# Substitutions in a minibinder against Striga cysteine proteinase inhibitor 4

Target, cysteine proteinase inhibitor 4 from Striga: MTLSSGYFLSMLFSILLTTLVLTEGYNRDMKNLTNPNDPNVLTVAKFAVTKYNMIARQKLNFLTVIKAHKEVLSGMLTVYQLIMTAKNNDSFNPETYYACVRSKARLKNPTLESFF

Starting binder: LEEELKAAKEVRDANKKVVEKGGEEVKANGGSQKLREEFMDSHHEPVKAIAQLREIIEELEEALN

Folding the sequences together gives this model.
Amino acid sequence: MTLSSGYFLSMLFSILLTTLVLTEGYNRDMKNLTNPNDPNVLTVAKFAVTKYNMIARQKLNFLTVIKAHKEVLSGMLTVYQLIMTAKNNDSFNPETYYACVRSKARLKNPTLESFF
Amino acid sequence: LEEELKAAKEVRDANKKVVEKGGEEVKANGGSQKLREEFMDSHHEPVKAIAQLREIIEELEEALN
């Protein structure tokens, strides 16, 4: 068919979109969930709130961890993702937050990657 | 060596945009606990990529000094 140029471009867009979806890493992998009451998880959560308060000039008080995901990567690099609650002094009720913290083994050199 | 550093930063920044867009969507849709859990469950790969790339970038920057 002489529509091969349009068909080719449409196929390239489909391949590109499929590749983009795969590189975004759609992942329902539950194997790295960890205990939200684990002492290391609690330490990471408190670090995240403390660091966020400094960066965003906020006064959140950490309360609880709801859900935690931990992944150990090569080079002893560890990534924590947390769903937690904290209370702002100006807020009537606790609110839920997401935090991502990157650290080395034994929680060395932790870095707050994301907080919202 | 500098070209490798630039490429690593570009890939890191692309993954950061994915995560930032996801976070903006969570907040734009009410910022519930369920939405944050869904964000976490669907963004493991870009989050992992960012962390790995930052480690690589730090090593490359150290080697350039």
């Amino acid at each position: 068919m002489t529509l091969s140029s349009g068909y080719f471009l449409s196929m390239l867009f489909s391949i590109l979109l499929t590749t983009l979806v795969l590189t975004e890493g759609y992942n329902r992998d539950m194997k790295n969930l960890t205990n939200p009451n684990d002492p290391n998880v609690l330490t990471v959560a408190k670090f995240a709130v403390t660091k966020y308060n400094m960066i965003a000039r906020q006064k959140l008080n950490f309360l609880t961890v709801i859900k935690a995901h931990k992944e150990v990567l090569s080079g002893m690099l560890t990534v924590y993702q947390l769903i937690m609650t904290a209370k702002n002094n100006d807020s009537f009720n606790p609110e839920t937050y997401y935090a991502c913290v990157r650290s080395k083994a034994r929680l060395k050199n932790p870095t707050l990657e994301s907080f919202f | 060596l500098e070209e490798e550093l630039k490429a690593a930063k570009e890939v890191r920044d692309a993954n950061k945009k994915v995560v930032e867009k996801g976070g903006e969507e969570v907040k734009a849709n009410g910022g519930s606990q369920k939405l944050r859990e869904e964000f976490m469950d669907s963004h493991h790969e870009p989050v992992k990529a960012i962390a790995q790339l930052r480690e690589i970038i730090e090593e490359l920057e150290e080697a350039l000094n």

All structures and outcomes below were predicted by a structural model and have not been verified by experiment.

## Mutant 1

V26->F, H44->F and E55->I made binding far less likely, by the model, than for the starting binder, which remained the running best. Originally, V26 lay against target F116, H44 hydrogen-bonded to target Q81, and E55 formed salt bridges with target R102 and K104. The mutant could not be placed reliably, but its hydrophobic side chains could not have supplied those polar bonds.

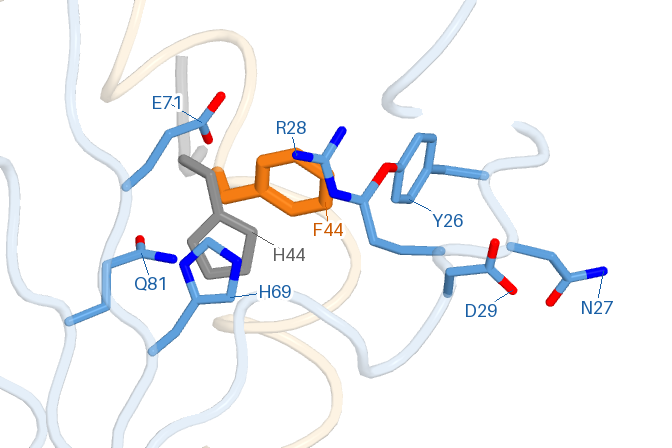
H44->F near target H69, E71 and Q81, with the old side chain gray, the new one orange and target residues blue. Throughout, dashed lines are the polar contacts of just the one model drawn; the discussion ignores those that don't recur across predictions.

## Mutant 2

With R36->V, V47->I and I56->E, the model rated binding less likely. R36 had hydrogen-bonded to the backbone of target T96 and F116, whereas valine only rested against target I83 and Y98, a plausible source of the decline. I47 still met target Q81, and position 56 made no lasting contact.

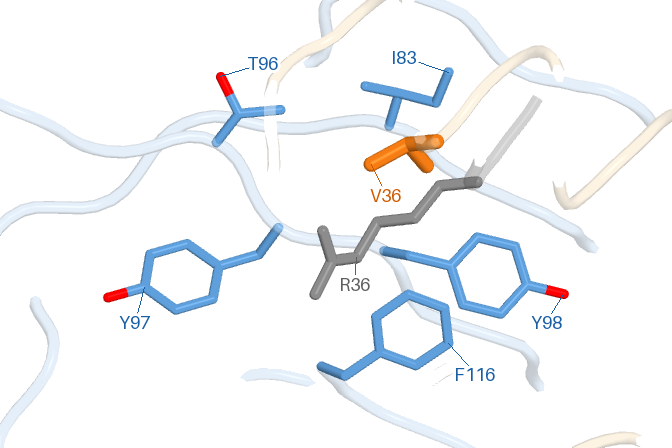
R36->V beside target I83, T96, Y98 and F116.

## Mutant 3

The mutant carrying V19->L, F39->R and D41->M was predicted to be less likely to bind. Arginine kept the contact with target F116 but lost the one with Y98, and methionine exchanged a salt bridge to target K67 for contact with M30. The binder shifted, and these losses may have outweighed the closer fit of L19 against target S114.

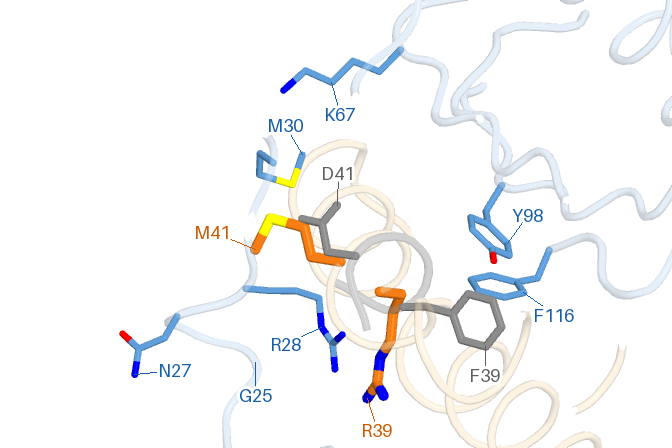
D41->M and F39->R with target M30, K67, Y98 and F116.

## Mutant 4

E45->I, I50->L and A51->L lowered the modelled likelihood of binding. I45 reached target E24, and L50 made no stable contact. L51 added target V79 and E113 to alanine's contact with R102, but the binder moved, and its H44 and V47 left target Q81. The leucine may have been too bulky there.

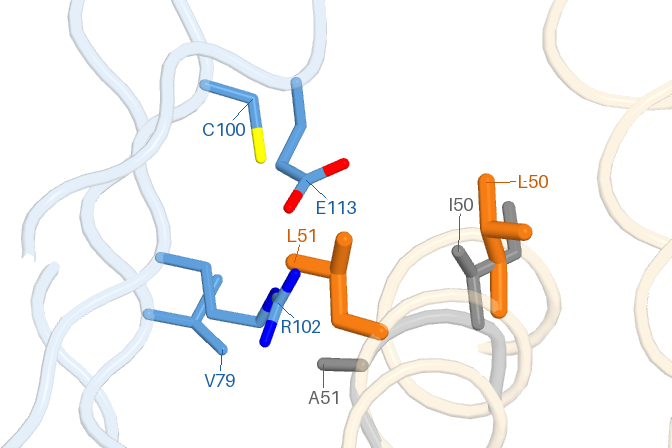
A51->L and I50->L near target V79, R102 and E113, with the old binder overlaid on the new pose.

## Mutant 5

After Q33->K, R36->V and M40->F, binding was far less likely by the model. K33 lost target I66, and V36 again lacked arginine's backbone hydrogen bonds. F40 retained methionine's partners and added target M30, L33 and L82 in a shifted pose, so broader hydrophobic contact did not ensure a better prediction.

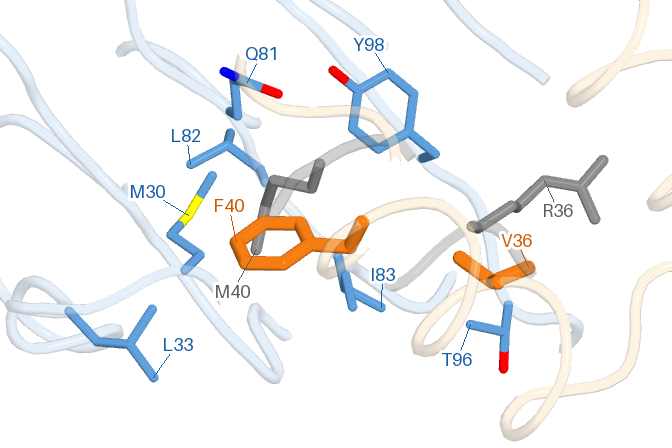
M40->F and R36->V among target M30, L33, L82, I83 and Y98.

## Mutant 6

E37->Q, H44->A and R54->Q left the predicted likelihood of binding about the same, and were not kept. Q37 lay against target K67 and I83 as glutamate had. A44 touched target Y26 instead of H69 and Q81, and Q54 traded a salt bridge with target E113 for contact with R102. None of the original side chains appeared essential.

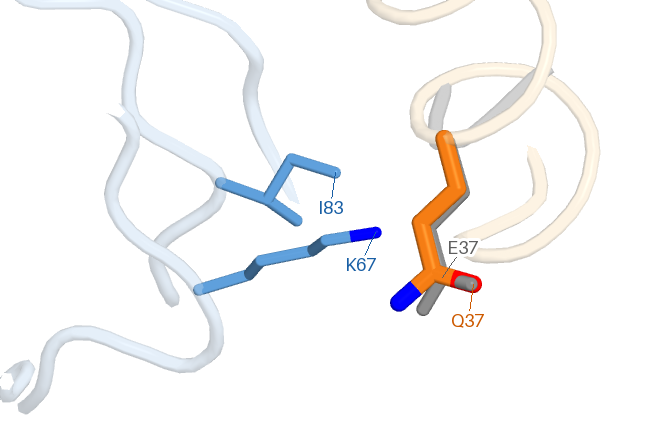
E37->Q against target K67 and I83, with the old binder superposed on the new pose.

## Mutant 7

Combining V18->F, Q33->E and D41->A gave a mutant less likely to bind, by the model. Position 18 stayed off the interface, and E33 preserved contact with target I66 and T96. Alanine removed the salt bridge to target K67, which may explain why the binder shifted and its M40 and H44 left target H69.

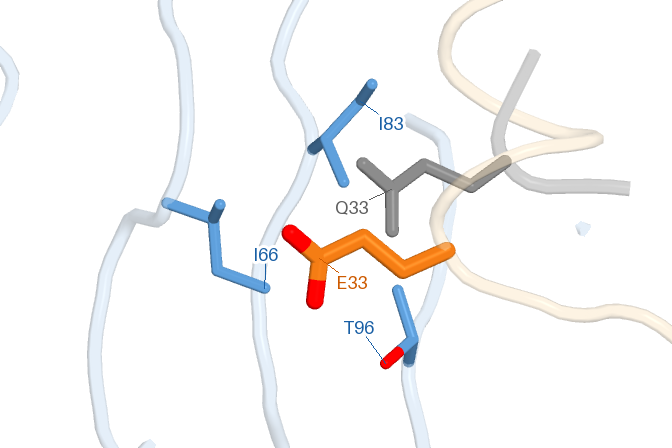
Q33->E beside target I66, I83 and T96.

## Mutant 8

For V18->R, E45->L and V47->T, the model judged binding less likely. R18 made no lasting contact, L45 only grazed target G25, and T47 met target Q81 as valine had. Binder E37 lost contact with target I83, but such small changes offered no clear explanation.

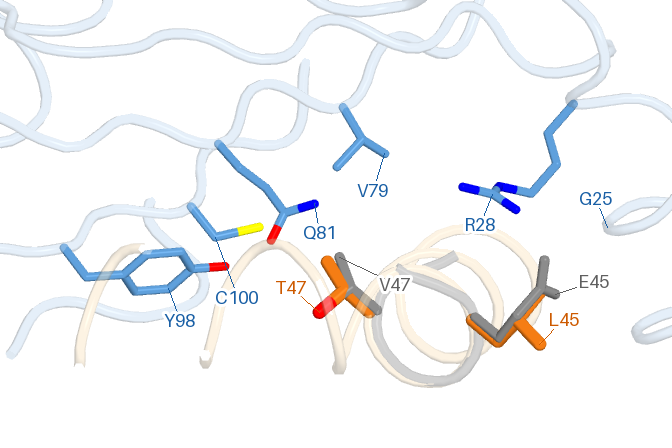
V47->T and E45->L near target G25, Q81 and C100, with the old binder overlaid on the new pose.

## Mutant 9

K17->A, G23->I and R54->N made binding more likely, by the model, and this mutant became the running best. Isoleucine packed against target F116, which glycine had scarcely reached, and binder R36 also settled against that ring. N54 replaced the salt bridge to target E113 with a hydrogen bond, while A17 stayed off the interface. Binder V47 and A51 gained target C100 and V79, respectively, although H44 lost its bond to Q81. Better hydrophobic cover of F116 plausibly helped, but no substitution was tested alone.

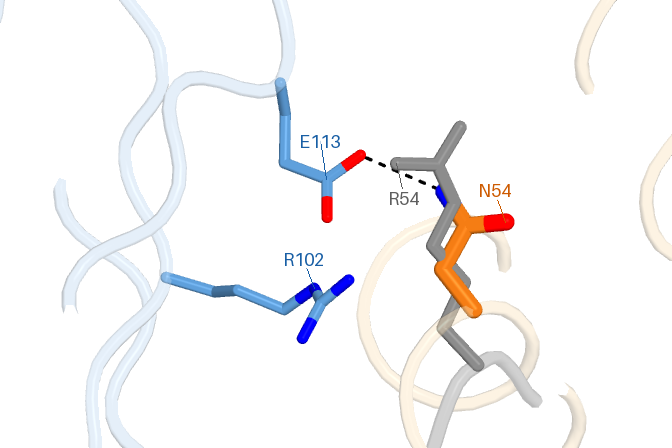
R54->N beside target R102 and E113.

## Mutant 10

With Q33->N, D41->E and E59->Y, predicted binding was less likely than for mutant 9. The shorter N33 lost target I66, and nearby binder R36 left target Y98. E41 maintained the salt bridge to target K67, and Y59 hydrogen-bonded to the backbone of target M1. That bond to a probably mobile chain end may have offered little compensation.

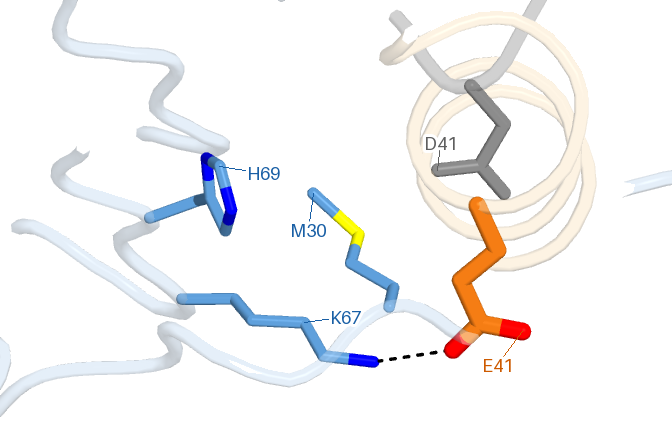
D41->E with target M30, K67 and H69.

## Mutant 11

E37->A, E45->D and E58->M produced a mutant about as likely to bind as the running best, by the model, and it was set aside. In a shifted pose, the salt bridges from E37 to target K67 and from E58 to target R102 disappeared, while D45 formed one with target R28. The lost pairs were either minor or offset.

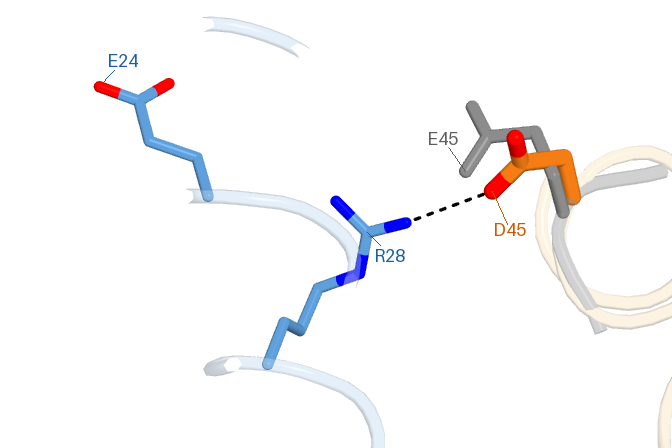
E45->D near target E24 and R28.

## Mutant 12

D41->E, E58->K and E59->K made little difference to the modelled likelihood of binding, so mutant 9 stayed the running best. E41 still paired with target K67. K58 gave up the salt bridge to target R102, and K59 lost a faint contact with target K104. This end of binder helix 2 seemed to tolerate charge reversal.

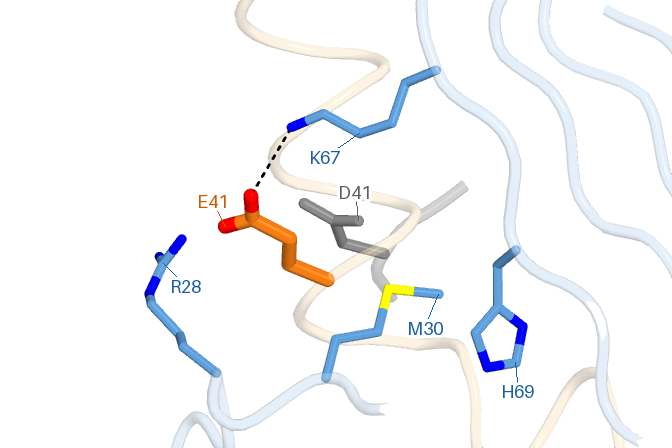
D41->E near target R28, M30, K67 and H69.

## Mutant 13

With E45->K, I50->Y and E55->D, the model found binding about equally likely, and the substitutions were not carried forward. The binder shifted, and K45, at a previously unengaged position, hydrogen-bonded to the backbone of target V21 and touched L22 and Y26. Y50 only brushed target E113. D55 preserved the salt bridges to target R102 and K104, suggesting that charge mattered more than length.

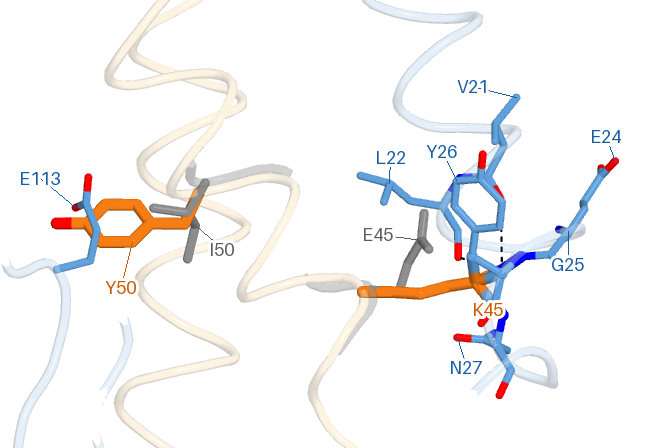
E45->K and I50->Y near target V21, L22, Y26 and E113, with the old binder superposed on the new pose.

## Mutant 14

The I23->W, H44->M and A51->I mutant was far less likely to bind, by the model. W23 stayed on target F116, M44 engaged target Y26, H69 and Q81 more fully than histidine had, and I51 added target L73 and E113. However, binder V26 left F116, and R36 left target Y97 and Y98. The new bulk may have disturbed the existing packing.

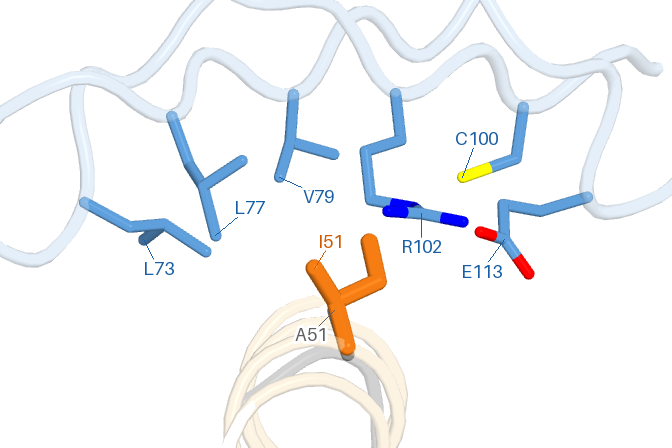
A51->I among target L73, V79, R102 and E113, with the old binder overlaid on the new pose.

## Mutant 15

V11->E, H44->D and E55->D raised the predicted likelihood of binding, and the mutant replaced mutant 9 as the running best. D44 restored the hydrogen bond to target Q81, despite lying near the like-charged target E71. D55 retained its salt bridges to target R102 and K104, binder Q52 gained a hydrogen bond to target S74, and E11 stayed off the interface. A short polar side chain may have suited position 44, although its contribution was not isolated.

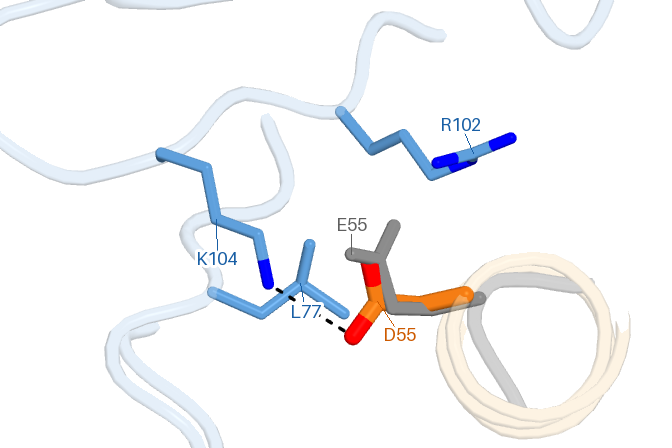
E55->D with target L77, R102 and K104.

## Mutant 16

Following I23->N, Q33->H and E58->I, the model rated binding far less likely than for mutant 15. N23 still touched target F116, and H33 kept target I66 and T96. Binder R36 no longer packed against F116, and both position 58 and D55 lost their salt bridges to target R102. Since the bridge from E58 had been dispensable earlier, a polar residue against F116 or the further loss at D55 may have mattered more.

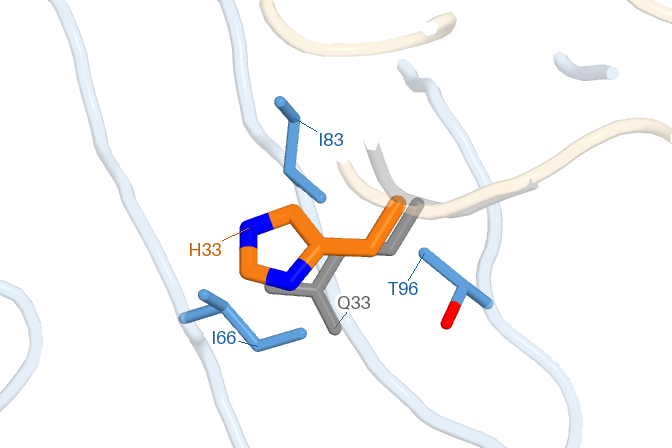
Q33->H beside target I66, I83 and T96.

## Mutant 17

K27->R, R36->Y and F39->Q sharply reduced the modelled likelihood of binding. R27 moved onto target F116, but Y36 lost arginine's hydrogen bond to the backbone of target T96 while keeping the one to F116. Q39 abandoned target Y98 and F116, and binder V26 also left F116. Weaker packing around these aromatic rings probably contributed.

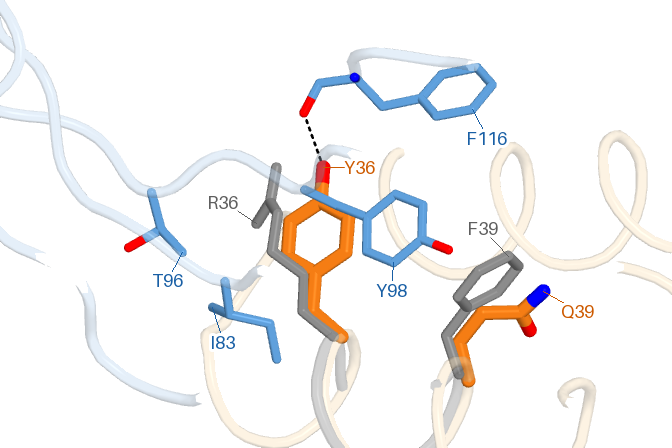
R36->Y and F39->Q near target I83, T96, Y98 and F116, with the old binder superposed on the new pose.

## Mutant 18

With F39->Q, D41->E and V47->L, binding was far less likely by the model, which found no reliable placement. In the running best, F39 lay against target Y98 and F116, D41 paired with target K67, and V47 fitted against target Q81 and C100. E41 had been tolerated in mutant 12, so suspicion fell on the lost aromatic ring or the larger leucine.

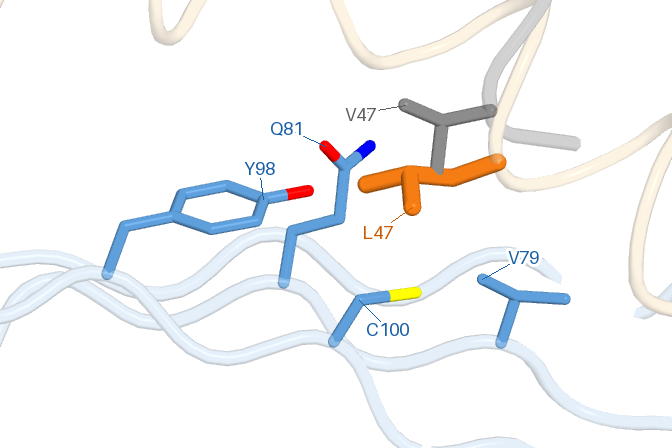
V47->L near target V79, Q81, Y98 and C100, with the mutant overlaid on the running best's pose.

## Final design and the target's preferences

The best design overall was mutant 15: LEEELKAAKEERDANKAVVEKGIEEVKANGGSQKLREEFMDSHDEPVKAIAQLNDIIEELEEALN

It combined V11->E, K17->A, G23->I, H44->D, R54->N and E55->D. By the model, it was far more likely to bind than the starting binder, and its interface was predicted with confidence.

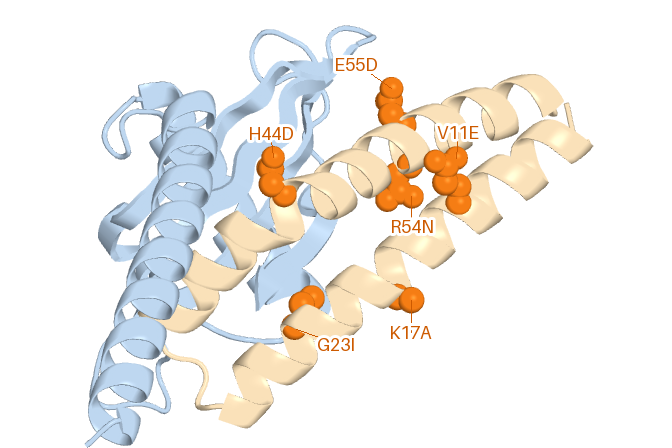
The final complex, with the target pale blue, the binder pale orange and side chains that differ from the start as orange spheres.

Because substitutions were always made in groups, preferences at single positions remained inferences. The predictions favored hydrophobic cover of target F116 by binder I23, V26 and F39, with the aromatic F39 also meeting target Y98. They favored arginine at 36 for bonding to the backbone of target T96 and F116, glutamine at 33 against target I66 and T96, and methionine at 40 across target H69, Q81, I83 and Y98.

Further along helix 2, the predictions favored acidic residues at binder 41, facing target K67, and at 55, facing target R102 and K104. Compact side chains were preferred between them: aspartate at 44 and valine at 47 by target Q81, alanine at 51 by target R102, and asparagine at 54 by target E113. Binder positions 37, 45 and 58 appeared more tolerant.

The model disfavored mutants that replaced Q33, R36 or F39, removed the charge at 41 or 55, or put larger hydrophobic residues at 44, 47 or 51. Extra contacts, whether from added bulk or with the target's N-terminal segment, did not by themselves make predicted binding more likely.